The starting design is a nanobody modelled against a bacterial STAS domain-containing protein. It sits side-on, laying a framework face and its long CDR3 across a mostly helical surface of the target.

Target sequence: MSNFTINTEKSADIFIVRSNGYLDENGGAAVFSAVNKELPAGCNKVILNLKESPVINSQGIAQIIELSEIIVDEKGGELAFVGLSDLTYGVFKMVGLLQMGNPFESETEAIEAMRQ

Starting design: EVQLVESGGGVVQPGRSLRLSCAASGFSISDNEMHWVRQAPGKGLEWIGNIDSGGSASYNPSLKSLVTISRDDSTNTLYLQMNSLRAEDTAIYYCARKVVILFPGRKIHQVRVYWGKGTLVTVSS

The predicted pose of the binder on its target:
């Protein structure tokens, strides 16, 4: 059993998912599942805080891409990434994730940007 | 069938150079944005650089002086030249094809990335 953990929080109309651990196929699937199963009805603003998940592989990337497409394209929602490492930032930019969700240094910055 | 097959990996001594190849089939690399990415043992994916359809290459600033990306359109092959290799360059090296899909009537595009299986480079004395 990997030591991958997830913490979720609702902040007004924003759903926050905080992961800790390796974003491989299993870790990415856990993040995906948390959002799909726990996103409150009517909530379409999501923050993925990946500060404690600085390591990701290609299967983890694929899961984050699929989740991002569901949130942004299918649900018409908004997505933010918090705490991307330099390496993760580069790969997220390469695969187009930064065009789907905006990167921020902190949850506070992400929340301020998502509140209209 | 779309395929990306990397080759040219192996064990090399520090300070040496190595050229990796990525043979593409099922599509033309000259019409696509092609990337090199690596993953060292126990580390996350690291973007190395790309070459766009116009032939313009861009690089990770931390690696720019050590790598060169090129392609040969007549053989449909992407290349990664690596110089002055160090132990920290030990990694699995992947080529990747980035495809952007625009759907009529949508503001948001979708992205698909097709990865090769990778080729292992070990820098060891």
């Amino acid at each position: 059993m990997s030591n991958f953990t997830i913490n979720t929080e609702k902040s007004a109309d924003i759903f926050i998912v905080r992961s800790n651990g390796y974003l491989d196929e299993n870790g990415g699937a856990a993040v995906f599942s948390a959002v799909n199963k726990e996103l409150p009805a009517g909530c379409n603003k999501v923050i993925l805080n990946l500060k404690e998940s600085p390591v990701i592989n290609s299967q983890g990337i694929a899961q984050i891409i699929e989740l991002s497409e569901i949130i942004v394209d299918e649900k018409g929602g908004e997505l933010a990434f918090v705490g991307l490492s330099d390496l993760t930032y580069g790969v997220f930019k390469m695969v187009g994730l930064l065009q789907m969700g905006n990167p921020f240094e902190s949850e506070t910055e992400a929340i301020e940007a998502m509140r209209q | 069938e779309v395929q990306l097959v990397e080759s040219g990996g192996g064990v090399v001594q520090p300070g040496r150079s190595l050229r990796l190849s990525c043979a593409a089939s099922g599509f033309s690399i000259s019409d696509n944005e092609m990337h090199w990415v690596r993953q060292a043992p126990g580390k996350g994916l690291e973007w190395i650089g790309n070459i766009d359809s116009g032939g313009s290459a861009s690089y990770n600033p931390s690696l720019k002086s050590l790598v060169t990306i090129s392609r040969d359109d007549s053989t449909n092959t992407l290349y990664l030249q690596m110089n002055s290799l160090r132990a920290e360059d030990t990694a699995i090296y992947y080529c990747a094809r980035k495809v952007v899909i625009l759907f009529p009537g949508r503001k948001i595009h979708q992205v698909r990335v097709y990865w090769g299986k990778g080729t292992l480079v070990t820098v060891s004395s």

All structures and binding outcomes described here are computed, and none has been measured. Residues are numbered sequentially along each chain, not by an antibody scheme.

The binder's H35, V37, W47, K98 and W115 gather around target M94, with binder V113 resting on the neighbouring V95. In the framework, L45 makes a backbone-to-backbone hydrogen bond with target I56, Q39 hydrogen-bonds to target Y22, and E46 lies against target L87. CDR3 also reaches an acidic stretch of target helix, where binder R106 forms a salt bridge with D73, binder R112 forms one with E69, and binder I108 touches V72. Each substitution is made in the working design, meaning the best so far, and compared with it.

The first design, R112L, comes out behind in the prediction. Leucine cannot replace the arginine's salt bridge to target E69, and the variant has no reliable placement on the target. The missing charge pair is a likely cause.

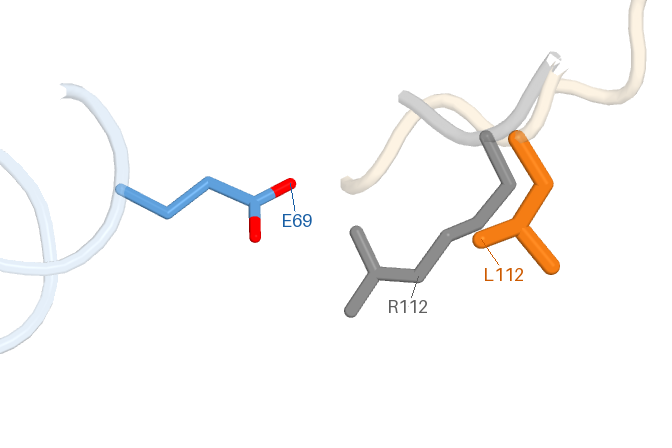
R112L beside target E69, with the old side chain in gray, the new one in orange and the target in blue. Each close-up shows one of several predicted models, with close polar atoms joined by dashes; the discussion ignores those that don't recur across predictions.

V113G scores below the working design. Valine rests on target V95, whereas glycine has no side chain to offer and makes a loop more flexible. Either effect could matter, but the modelled complex is too uncertain to tell.

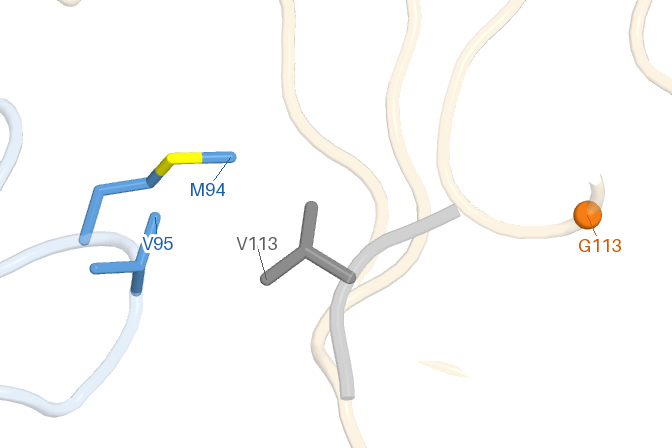
V113G laid onto the earlier design's pose, with target M94 and V95.

V113M comes out ahead and becomes the working design. Methionine keeps the contact with target V95. Elsewhere, the backbone of binder V111 gains a hydrogen bond to target E69, while binder L45 loses touch with target V91. The longer, pliable side chain may suit this hydrophobic spot in a way that lets the nearby loop settle.

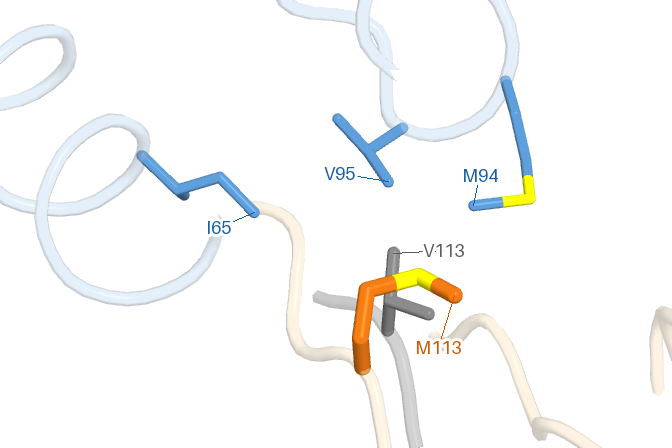
V113M with target I65, M94 and V95.

With M113L, the prediction falls far behind. Where methionine lay against target V95, the leucine variant yields no dependable pose. Both residues are hydrophobic and similar in size, so shape probably matters: unbranched methionine can bend into spaces that a forked leucine cannot.

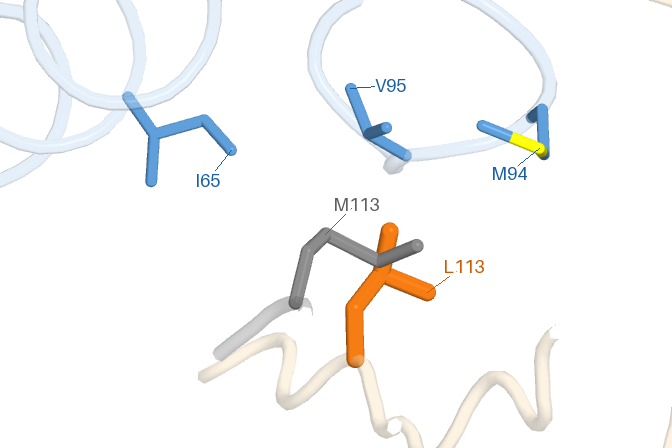
M113L with target I65, M94 and V95.

H35I, in CDR1, scores far below the working design. Histidine is part of the cluster around target M94, and with isoleucine there the binder cannot be placed with confidence. A greasier side chain is evidently not enough, even beside a methionine; the flat, polar ring may fit the cluster better.

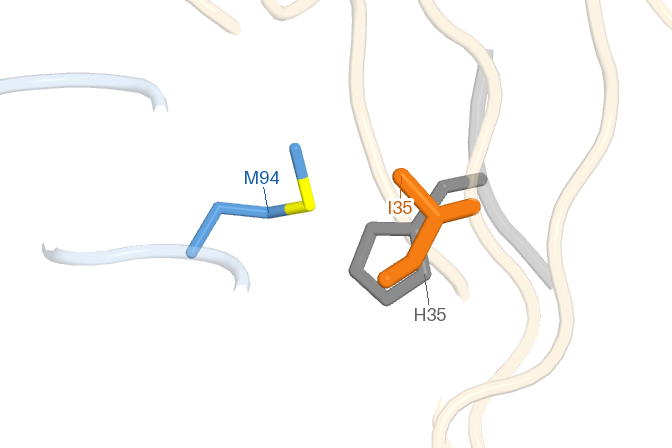
H35I next to target M94.

R112G lands far behind in the prediction. It removes the side chain that pairs with target E69, and no trustworthy pose remains. As with leucine at this position, the lost salt bridge is a plausible reason, perhaps compounded here by a looser backbone.

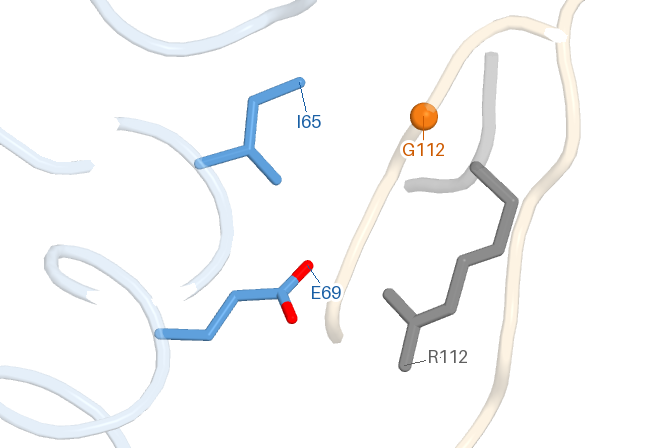
R112G laid onto the earlier design's pose, with target I65 and E69.

The design carrying R106N scores below the working design. Arginine both lies against target D73 and forms a salt bridge with it, while the shorter, neutral asparagine makes no lasting contact with the target. Binder I108 also comes away from target V72, which suggests that the arginine helps hold this part of the loop down.

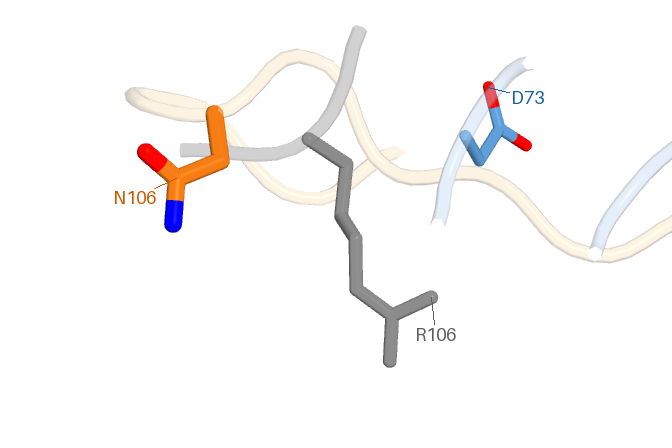
R106N next to target D73.

F103R comes out ahead in the prediction. Phenylalanine has no stable contact with the target, but arginine reaches target D73 and forms a salt bridge. A carboxylate can accept more than one partner, so the gain plausibly comes from adding a positive charge alongside binder R106. The working design now carries F103R+V113M.

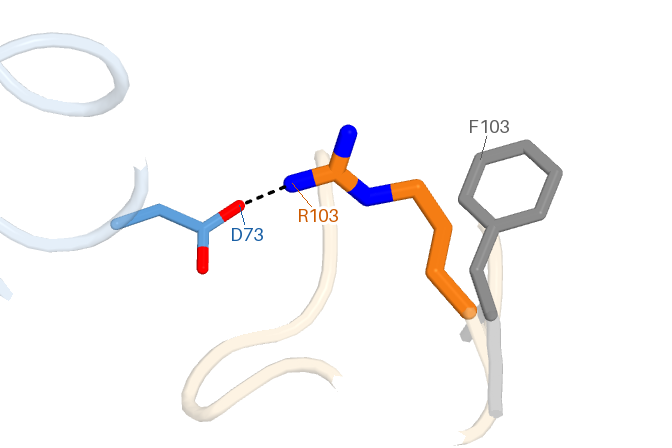
F103R next to target D73.

H35W puts the design far behind. The histidine's contact with target M94 gives way to a complex too uncertain to read. Tryptophan may simply be too large for the cluster. Taken with isoleucine, it suggests that this position is particular about size, shape or polarity.

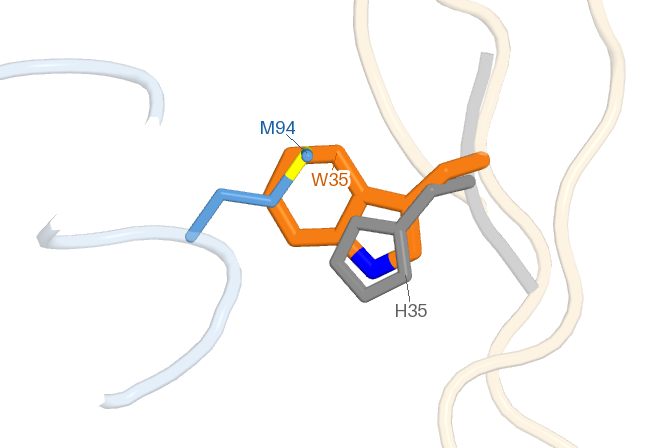
H35W next to target M94.

K107Y scores below the working design. Lysine only grazes target D73 and G76. With tyrosine, the position gains a backbone hydrogen bond to D73, but binder R103 loses its salt bridge to the same residue. The new bond seems a poor trade for the charge pair.

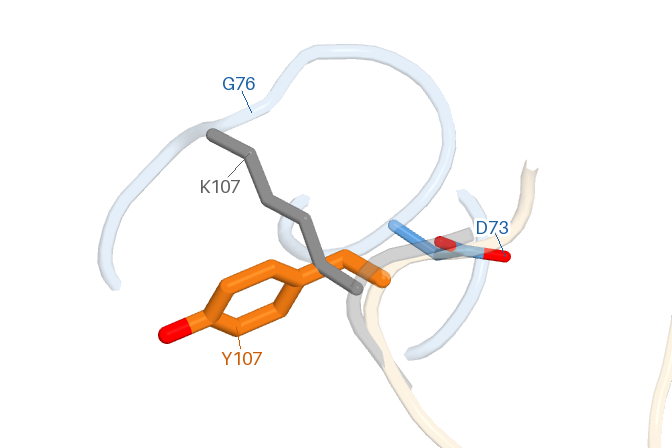
K107Y with target D73 and G76.

R112Y comes out far behind in the prediction. Tyrosine finds no steady partner, and the salt bridge to target E69 disappears along with binder V111's backbone hydrogen bond to that residue. Binder Q110 exchanges its packing against E69 for a hydrogen bond, apparently without making up the loss. Aliphatic, minimal and aromatic replacements for R112 have all scored lower, pointing to a need for its charge and reach.

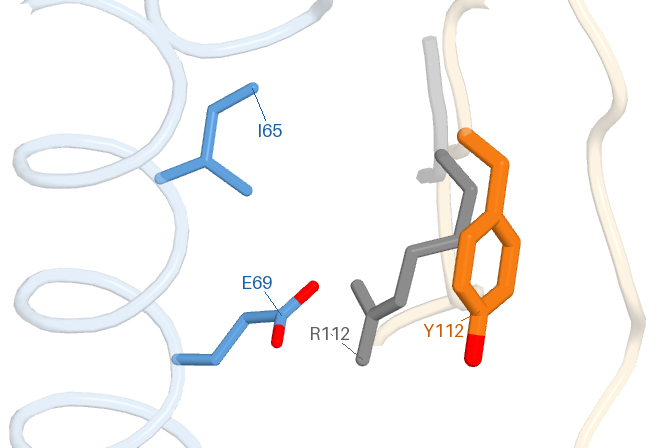
R112Y with target I65 and E69.

K107P scores above the working design. In place of lysine's glancing contacts, proline sits against target D73, and the R103 salt bridge survives. Proline restricts the backbone, so it may also favor a loop shape suited to this helix. The substitution is kept, giving F103R+K107P+V113M.

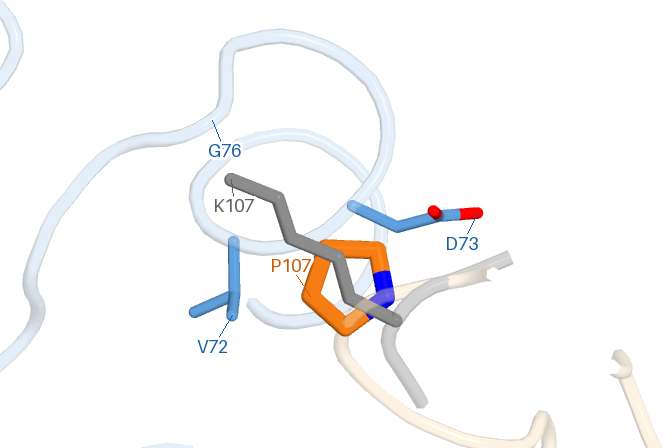
K107P with target V72, D73 and G76.

I108Y falls behind in the prediction. In the working design, isoleucine now nestles among target E69, V72, D73 and M100. Tyrosine keeps all of these but E69, while binder R106 and P107 stop packing against D73. Farther off, binder V111 gains contact with target V95 as K98 loses it, and binder M113 picks up target M94. The larger ring seems to shift the loop at a net cost.

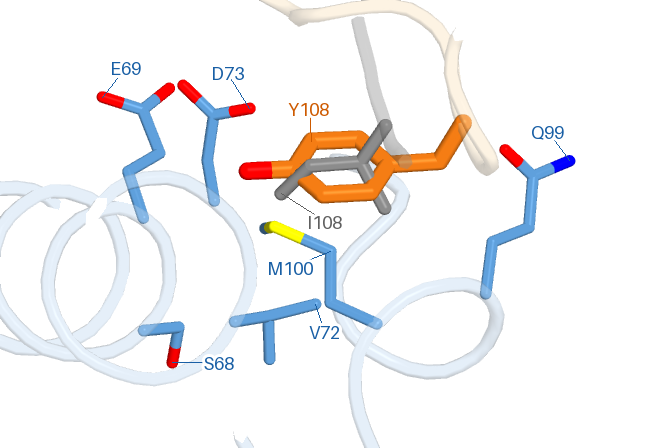
I108Y with target S68, E69, V72, D73, Q99 and M100.

I108H also scores below the working design. Histidine merely brushes target V72, D73, Q99 and M100. Although binder R103 gains packing against D73, R106 loses its salt bridge there, P107 loses its contact, and K98 leaves target V95. A polar ring appears to fill this spot less well than isoleucine does.

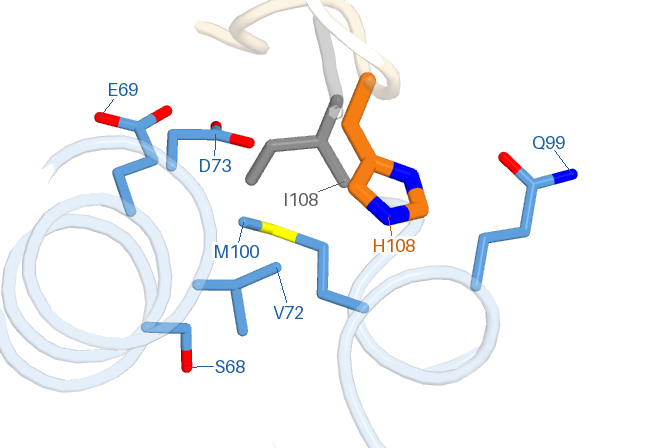
I108H with target S68, E69, V72, D73, Q99 and M100.

Q110Y comes out about level, and the working design stays as it is. Glutamine at this stage rests on target E69. Tyrosine does too, adding packing and a hydrogen bond with target D73, and binder L45 regains target V91. However, binder K98 loses its packing on V95, as does R106 on D73, so the gains and losses may cancel.

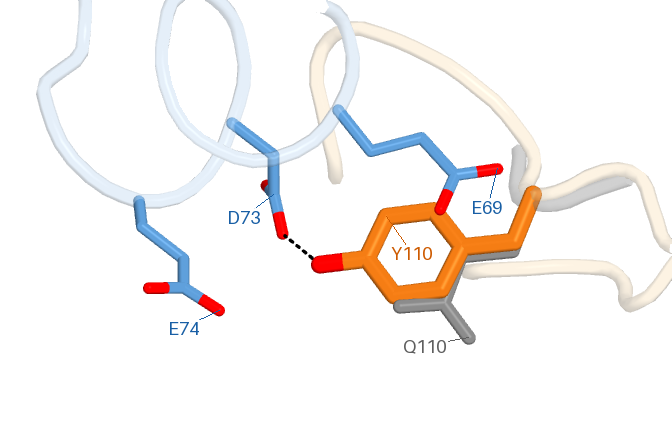
Q110Y with target E69, D73 and E74.

V111R scores far below the working design. Arginine preserves the backbone hydrogen bond to target E69, reaches target G96 and Q99, and hydrogen-bonds to Q99. The only contact lost is binder R106's packing against target D73. These changes do not explain so large a drop.

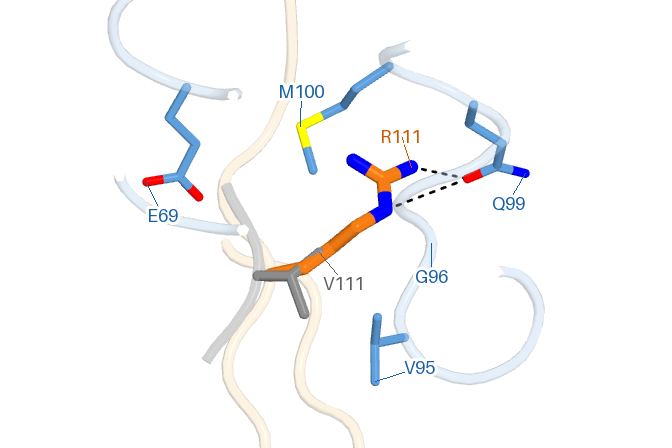
V111R with target E69, V95, G96, Q99 and M100.

I108F comes out behind in the prediction. Like tyrosine, phenylalanine keeps target V72, D73 and M100 but gives up E69. Binder P107 again loses target D73, while M113 gains target M94. Since this ring has no hydroxyl, the shared difficulty at position 108 is more likely ring shape or bulk than polarity alone.

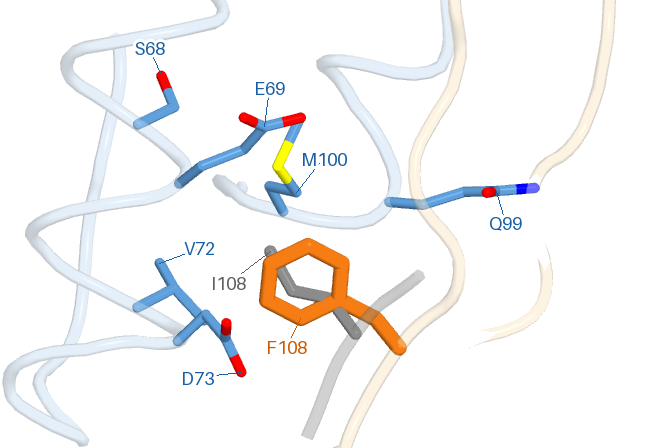
I108F with target S68, E69, V72, D73, Q99 and M100.

The best design overall is F103R+K107P+V113M. It comes out far ahead of the starting design in the prediction, and its interface is modelled with confidence.

Final design: EVQLVESGGGVVQPGRSLRLSCAASGFSISDNEMHWVRQAPGKGLEWIGNIDSGGSASYNPSLKSLVTISRDDSTNTLYLQMNSLRAEDTAIYYCARKVVILRPGRPIHQVRMYWGKGTLVTVSS

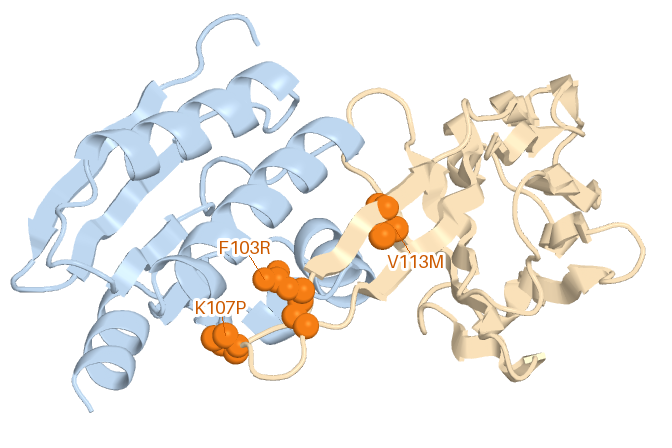
The whole final complex, with the target in pale blue, the binder in pale orange and the side chains of F103R, K107P and V113M as orange spheres.

The predictions favor a binder that serves both a hydrophobic patch and an acidic helix on this target. At the patch, target M94 and V95 are met by binder H35, V37, W47, K98, M113 and W115. Histidine is preferred at 35 over isoleucine or tryptophan, and flexible methionine at 113 over valine, leucine or glycine. The framework contacts, including those of Q39, L45 and E46, remain in the final model, but those positions were never varied.

At the helix, the predictions favor arginine at binder 112 for target E69, and arginines at 103 and 106 for target D73. Between them, the loop does best with proline at 107 and a branched, aliphatic isoleucine at 108. Position 110 accepts glutamine or tyrosine, and valine at 111 contributes through its backbone. The changes to avoid are neutral replacements for R106 or R112, aromatic rings at 107 or 108, and arginine at 111. Positive charge is expected to help where it pairs with one of the target's carboxylates, and a new contact should always be weighed against what the rest of the loop gives up.